Nanobody variants against a HIT domain-containing protein

The target was a HIT domain-containing protein from Pseudomonadota.

Target sequence: MAFELAPELQRDCIELATWPLCKVLLMNDCQYPWFILVPQVEGLREIIDLDAQQQLLFWQESKQLSELLMSVFEPDKLNVAALGNMVPQLHVHHIARYVNDAAWPKPVWGVNPAQPYTEAQLVELKKALAL

Starting nanobody sequence: EVQLVESGGGLVQPGGSLTLSCAASGFTGTFRNMAWYRQAPGKKRELVAGVLLSGRTNYMDSVKGRFTISRDNAKNSVYLQMNSLRAEDTAVYYCAALRVDDSYFFYWGQGTLVTVSS

Computed backbone of the complex, before any changes:
Amino acid sequence: MAFELAPELQRDCIELATWPLCKVLLMNDCQYPWFILVPQVEGLREIIDLDAQQQLLFWQESKQLSELLMSVFEPDKLNVAALGNMVPQLHVHHIARYVNDAAWPKPVWGVNPAQPYTEAQLVELKKALAL
Amino acid sequence: EVQLVESGGGLVQPGGSLTLSCAASGFTGTFRNMAWYRQAPGKKRELVAGVLLSGRTNYMDSVKGRFTISRDNAKNSVYLQMNSLRAEDTAVYYCAALRVDDSYFFYWGQGTLVTVSS
Repeated sequence: MAFELAPELQRDCIELATWPLCKVLLMNDCQYPWFILVPQVEGLREIIDLDAQQQLLFWQESKQLSELLMSVFEPDKLNVAALGNMVPQLHVHHIARYVNDAAWPKPVWGVNPAQPYTEAQLVELKKALAL
Repeated sequence: EVQLVESGGGLVQPGGSLTLSCAASGFTGTFRNMAWYRQAPGKKRELVAGVLLSGRTNYMDSVKGRFTISRDNAKNSVYLQMNSLRAEDTAVYYCAALRVDDSYFFYWGQGTLVTVSS
């Protein structure tokens, strides 16, 4: 079967790029710089489902995204997490966190309703990401 | 409300120097990150240099050792000292700033043209 993004990710995210292993997604919530890597491999549920070479490439792409986030957003912390209870397709969050953001010190899930980006916000953000 | 205005662009010979300045108005806080990007015709916009709130800087490889970024937080201003300019540095240079409150926002200047030619 061909790889396809889960419906929830298609609905809730904006695709920014396609990297050698992962799609790079932006969660449509302008409160947080919230990015998601989704390995383009059918049937994955957990990171350990990737073979050894794919895991190395995954962590290289995770490092690449993390370094981009550090340089562009200067966060106080990065949160990196794979939470698959609602969306079982393997997807790994990378979230730039600030001590004054809307959810600090809690994880971003379940704290505030999502606030979608406007088109203008997306244009300005994409310029900074240069993906 | 928030406006970034670049200045200092112009025509300069190879090997020459320019100082770009960018001043922000309409915002009294401190930007989390300030940066210079550039875009040549037909090319993708690229991050040239950034200066973080901590004072830490980053540079694209091709400008390291030739360009220096600095910021003045009291004036909400960022500067790019460009030395040893090459024809390849010809581009429109854009100031960018990241504001972080309850949410985050990027702001961009309109750009200033730098032309490096004989």

All structures, and all verdicts on whether a mutation helped, hurt or left binding alone, were computed rather than measured.

1. The first mutant carried D102G in CDR3 (numbering runs sequentially along each chain). The aspartate had only grazed target Q31, N100 and A102. The mutant ranked higher than the start and became the incumbent. The glycine stayed in light contact with the same residues and with target D101, while binder S54 gained a hydrogen bond to target E74. Removing a negative charge near target D101, or freeing the loop backbone, may have helped.

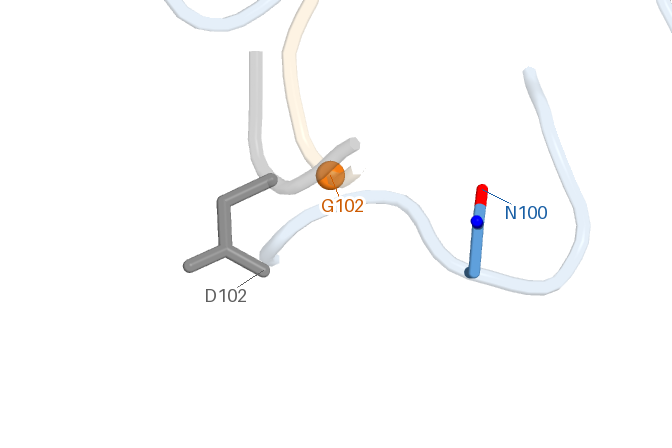
D102G beside target N100, with the old residue in gray, the new one in orange and the target in blue. Dashes in these pictures mark polar contacts in a single prediction; the text goes by what most predictions agree on, which may be fewer bonds.

2. R32S in CDR1 was paired with S103T in CDR3. The arginine had formed salt bridges with target E74 and D76, hydrogen-bonded to the E74 backbone and lain against E74 and Y98; the serine had bonded to the backbone of target C30. This mutant was predicted to bind far worse than the incumbent. Binder T103 kept its backbone bond and added contact with target Q31, but S32 held no stable contact. Losing the arginine's reach and charge was the likelier cause, though the mutations were not tested separately.

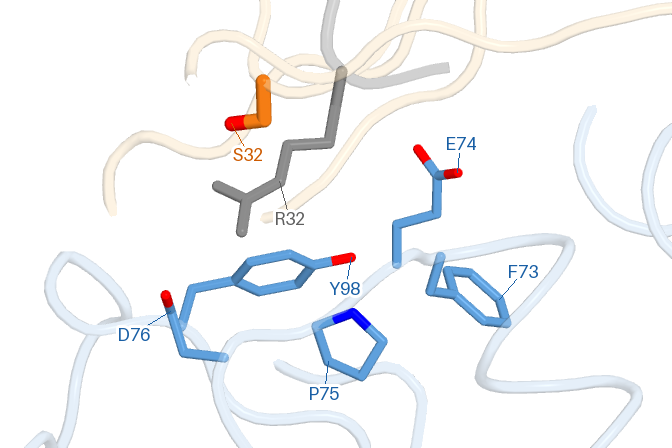
R32S with target F73, E74, P75, D76 and Y98.

3. L98W replaced a CDR3 leucine that rested against target F73. The model rated this mutant far less likely to bind. It could not be placed on the target with confidence, so there were no new contacts to interpret. The indole may simply have been too large for the space beside F73.

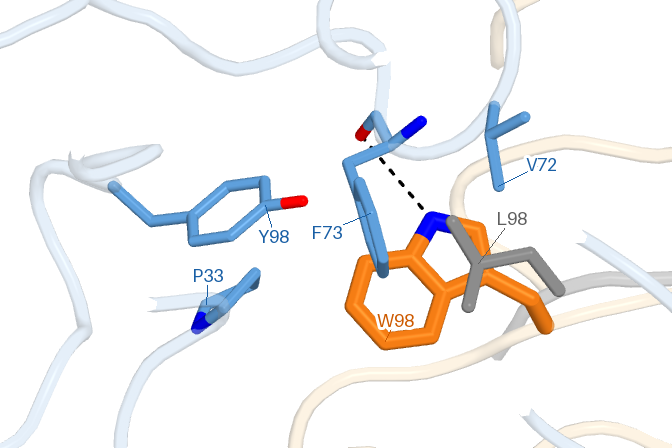
L98W with target P33, V72, F73 and Y98.

4. Y104L changed the CDR3 tyrosine that nestled among target Y32, P33, F73 and Y117 and hydrogen-bonded to Y117. It ranked far lower than the incumbent. The leucine still touched target P33 and F73 and made a main-chain bond with C30, but it no longer reached Y32 or Y117. Elsewhere, binder S54 lost its bonds to target E74. A site lined with aromatic rings and proline probably suited a broad, flat ring better than a shorter, branched side chain.

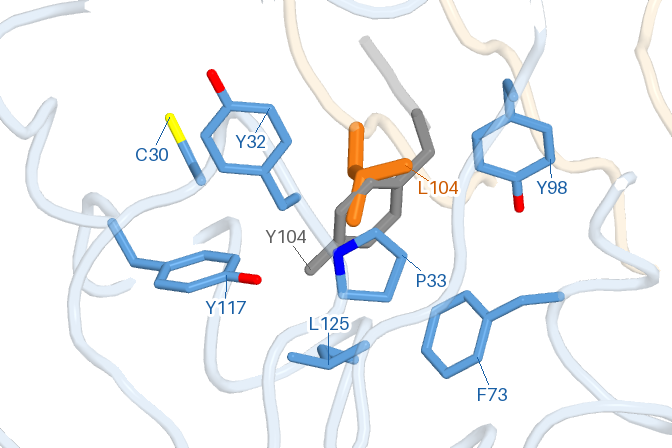
Y104L among target C30, Y32, P33, F73 and Y117.

5. N33V in CDR1 came together with L52T in CDR2. The asparagine had hydrogen-bonded to the backbone of target S71 and V72, and the leucine had leaned on target E74. Predicted binding improved, and both mutations joined D102G in the incumbent. Binder V33 and T52 both lay against target E74, which gave up its hydrogen bonds to binder L53 and S54 and formed a salt bridge with binder R56. The compact, beta-branched side chains may have seated the glutamate more favorably, but neither could be credited alone.

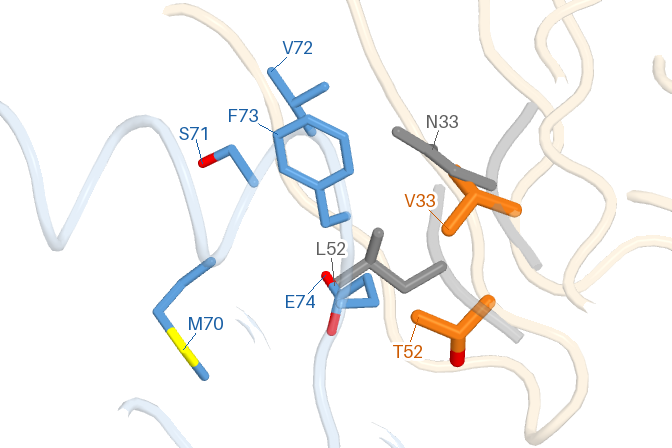
N33V and L52T along target M70 to E74.

6. V100T put a hydroxyl on a CDR3 side chain that touched target Y98. The ranking hardly moved, and the incumbent stayed. Threonine, nearly the same shape as valine, kept the Y98 contact. Binder F105 gained contact with target Q121, while hydrogen bonds from binder S103 to target C30 and from binder W108 to the target E124 side chain dropped out. The contact with Y98 apparently tolerated some polarity.

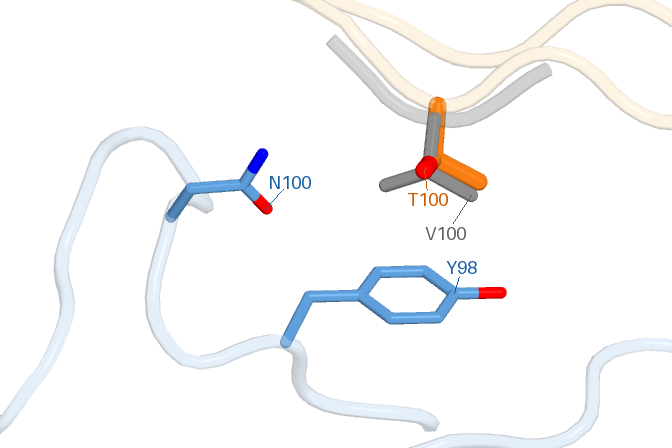
V100T beside target Y98 and N100.

7. Y104W and F106S altered CDR3 together. The tyrosine had contacted target Y32, P33, F73 and Y117, and the phenylalanine had covered target V72, F73, L125 and A128. The double mutant ranked lower. Binder W104 now lay against target F73, L125 and A128, leaving most of the tyrosine's partners, and binder S106 hydrogen-bonded to target E124. The salt bridge from binder R56 to target E74 also disappeared. The tryptophan seemed to fill part of the space the phenylalanine had vacated, but a single ring probably could not serve both sites.

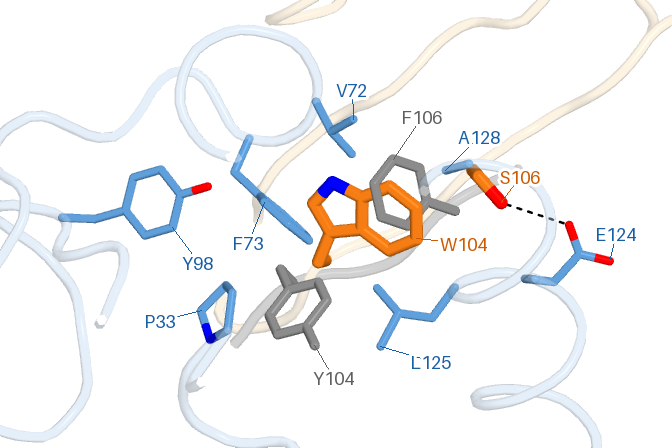
Y104W and F106S with target P33, V72, F73, E124, L125 and A128.

8. R32F exchanged the CDR1 arginine for an aromatic ring. In the incumbent, that arginine bonded to the target E74 backbone, paired with D76 and lay along Y98. The mutant was predicted to bind worse. Phenylalanine made contact with target E74 and Y98 but could supply neither the hydrogen bond nor the salt bridge, which suggested that covering this surface was only part of the arginine's contribution.

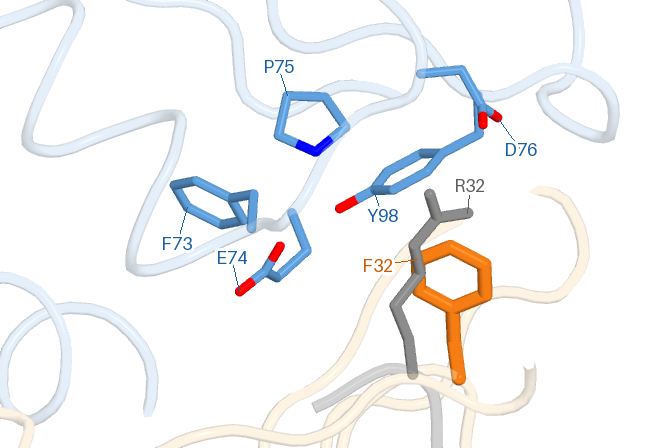
R32F near target E74, D76 and Y98.

9. L53D placed an acid in CDR2, where the leucine had no persistent contact with the target. By the model, this mutant was more likely to bind, and it became the incumbent, with the earlier D102G, N33V and L52T retained. The aspartate made no lasting contact either. Binder R45 no longer held its charge close to target K127, and binder W108 lost its bond to the target E124 side chain. These changes elsewhere did not clearly explain the gain.

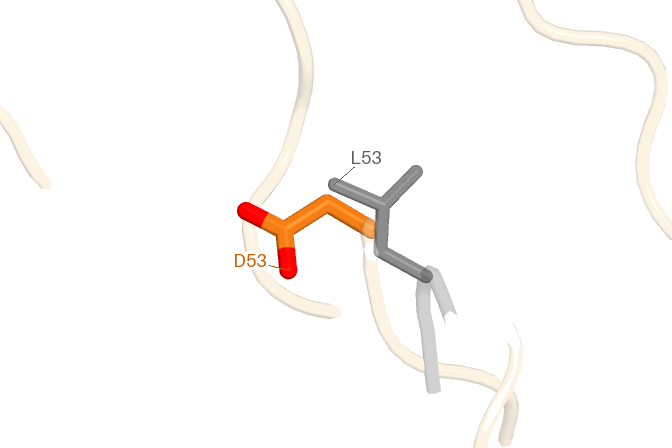
L53D, with no target residue near enough to be drawn.

10. R32M substituted a long, uncharged side chain for the arginine that engaged the target's E74 backbone, D76 and Y98. Predicted binding fell sharply. Methionine kept only the Y98 contact, and CDR3 lost the hydrogen bonds from G102 and S103 to the backbone of target N100 and C30, respectively. Length and flexibility were apparently no substitute for a guanidinium group facing an acidic side chain and an available backbone carbonyl.

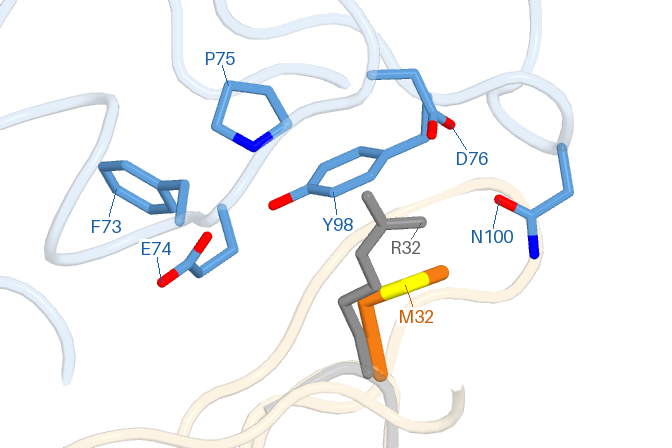
R32M with target E74, D76, Y98 and N100.

11. F105Y added a hydroxyl to a CDR3 phenylalanine that only brushed target Q121. It ranked about level with the incumbent and was not kept. The tyrosine made fuller contact with Q121 and E124 on the target helix. Extra contact with these polar residues, presumably at the rim of the interface, seemed to be worth little.

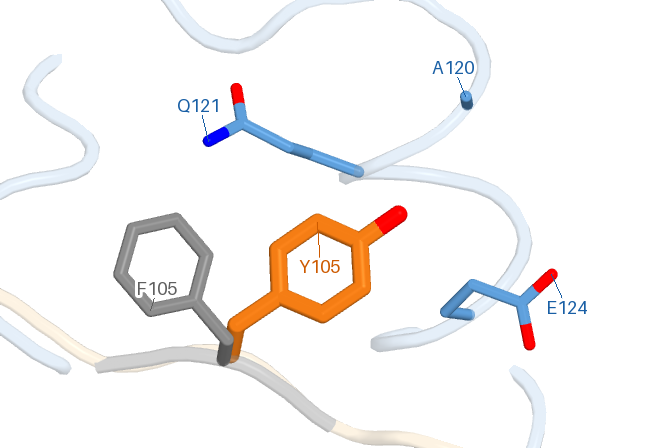
F105Y beside target A120, Q121 and E124.

12. V33E replaced the CDR1 valine that sat against target E74. The mutant was far less likely to bind, by the model. The new glutamate still touched E74, bringing like charges together, and binder V100 and S103 lost their hydrogen bonds to target N100 and C30. Repulsion was the likely cause. An acid had been accepted at binder position 53, which lacked direct contact, but here it faced the target's own carboxylate.

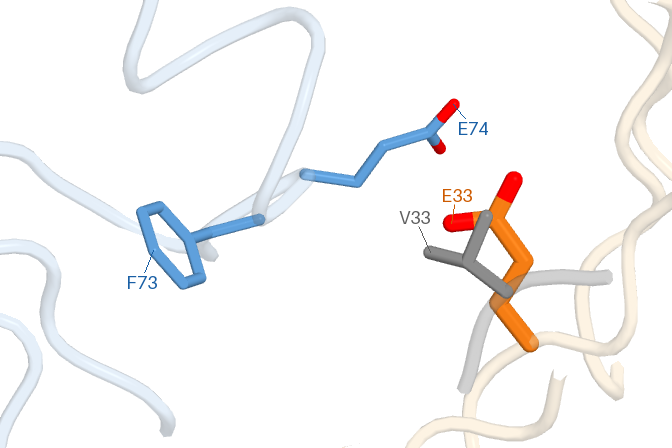
V33E next to target F73 and E74.

13. F106A cut back to a methyl group the CDR3 side chain that spanned target V72, F73, E124, L125 and A128. It ranked far below the incumbent. Alanine only skimmed target E124 and L125, and binder G102 and S103 lost their bonds to the target backbone, although binder Y104 gained one. The phenyl ring had bridged a largely hydrophobic patch between helices, and leaving it unfilled probably accounted for the loss.

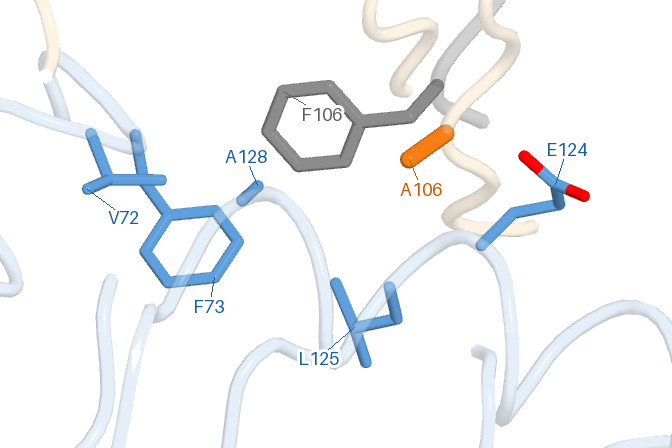
F106A among target V72, F73, E124, L125 and A128.

14. V100L lengthened the CDR3 valine, which in this incumbent touched target Y98 and bonded through its backbone to target N100. Predicted binding was essentially unchanged, so valine remained. Leucine preserved the Y98 contact, though target N100 lost its hydrogen bonds to binder positions 100 and 102. Taken with V100T, this suggested that several modest side chains could serve against Y98.

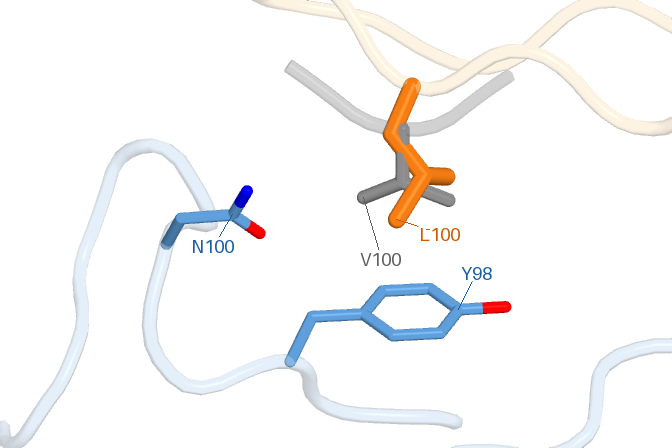
V100L with target Y98 and N100.

15. N58G removed a CDR2 side chain that hydrogen-bonded to target E74. The mutant was about as likely to bind as the incumbent, by the model, and was not carried forward. Glycine had no sustained contact with the target. The bond was probably dispensable because binder V33, T52 and R56 still surrounded the glutamate.

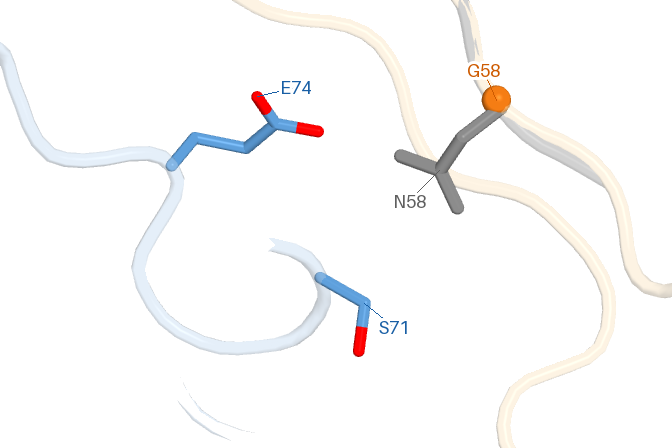
N58G near target S71 and E74.

16. R56Y replaced the CDR2 arginine that formed a salt bridge with target E74. It ranked much the same, leaving the incumbent in place. The tyrosine lay against E74, and that contact may have offset the lost charge pair. Alternatively, the bridge may have contributed little, as is common when water competes for both charges.

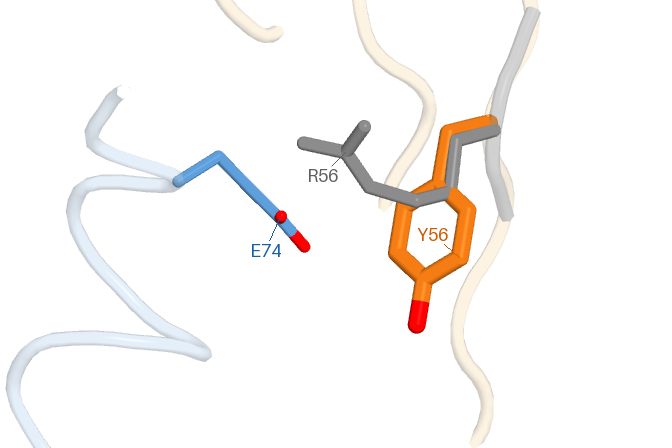
R56Y beside target E74.

17. R32Y was combined with Y104F. The arginine had engaged the target's E74 backbone, D76 and Y98, while the tyrosine had touched target C30, Q31, Y32, P33, F73 and Y117 and hydrogen-bonded to Y117. The pair was predicted to bind worse. Binder Y32 kept the backbone bond and lay against target E74 and Y98, but the D76 salt bridge was gone. Binder F104 kept the ring's neighbors and added target L125, without the bond to Y117. The other mutants at position 32 pointed to the lost charge as a cause, though a cost from the missing hydroxyl could not be excluded.

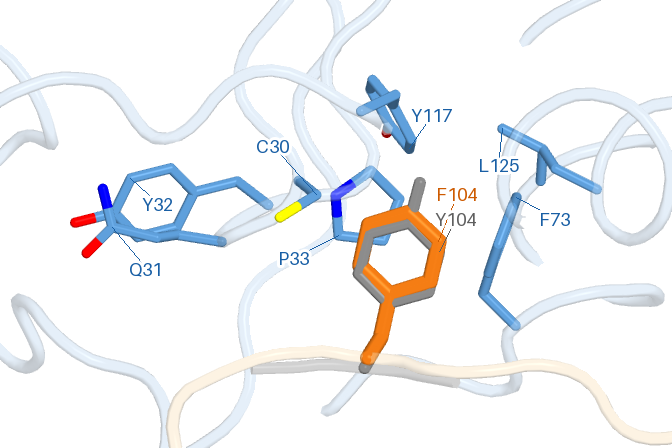
Y104F among target C30, Q31, Y32, P33, F73, Y117 and L125.

18. F106G removed the whole CDR3 side chain that lay across target V72, F73, E124, L125 and A128. The model ranked this mutant far lower. Glycine retained only a glancing contact with E124, and a regained hydrogen bond from binder W108 to that residue did not compensate. As with alanine, the likely reason was an empty hydrophobic patch.

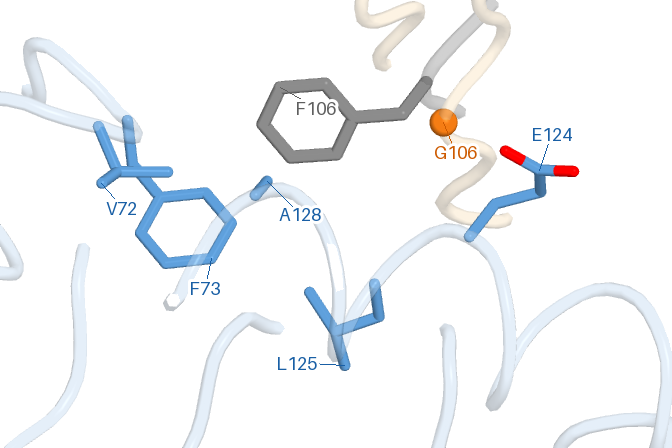
F106G with target V72, F73, E124, L125 and A128.

The best design overall was mutant 9, carrying N33V, L52T, L53D and D102G. It was predicted to bind far better than the start, and its interface was modelled with confidence.

Final nanobody sequence: EVQLVESGGGLVQPGGSLTLSCAASGFTGTFRVMAWYRQAPGKKRELVAGVTDSGRTNYMDSVKGRFTISRDNAKNSVYLQMNSLRAEDTAVYYCAALRVDGSYFFYWGQGTLVTVSS

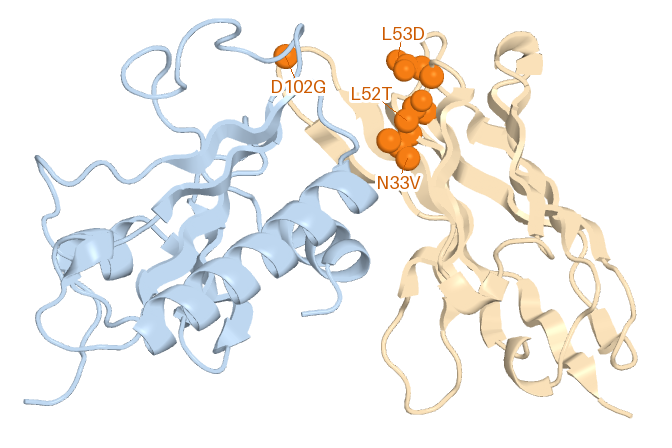
The final complex, with the target in pale blue, the binder in pale orange and the side chains that differ from the start as orange spheres.

Against this target, the predictions favored an interface carried by binder positions 32, 104 and 106. Position 32 did best with arginine, which could pair with target D76, bond to the E74 backbone and lie along Y98 at once. Mutants with an aromatic ring there lost less than those with serine or methionine, but all ranked lower. Position 104 favored an aromatic ring among target Y32, P33, F73 and Y117, with tyrosine the best supported and the value of its hydroxyl unresolved. Position 106 favored phenylalanine across target V72, F73, L125 and A128. Beside them, binder position 98 was far better served by leucine than by tryptophan.

Around target E74, the predictions preferred the compact binder pair V33 and T52, and they also favored G102 and D53, which made little or no side-chain contact. Binder positions 56, 58, 100 and 105 tolerated the substitutions tried without gaining from them. The changes to avoid, by the model, were removing the positive charge at 32, placing an acid at 33, putting a bulky ring at 98, and stripping the ring from 104 or 106.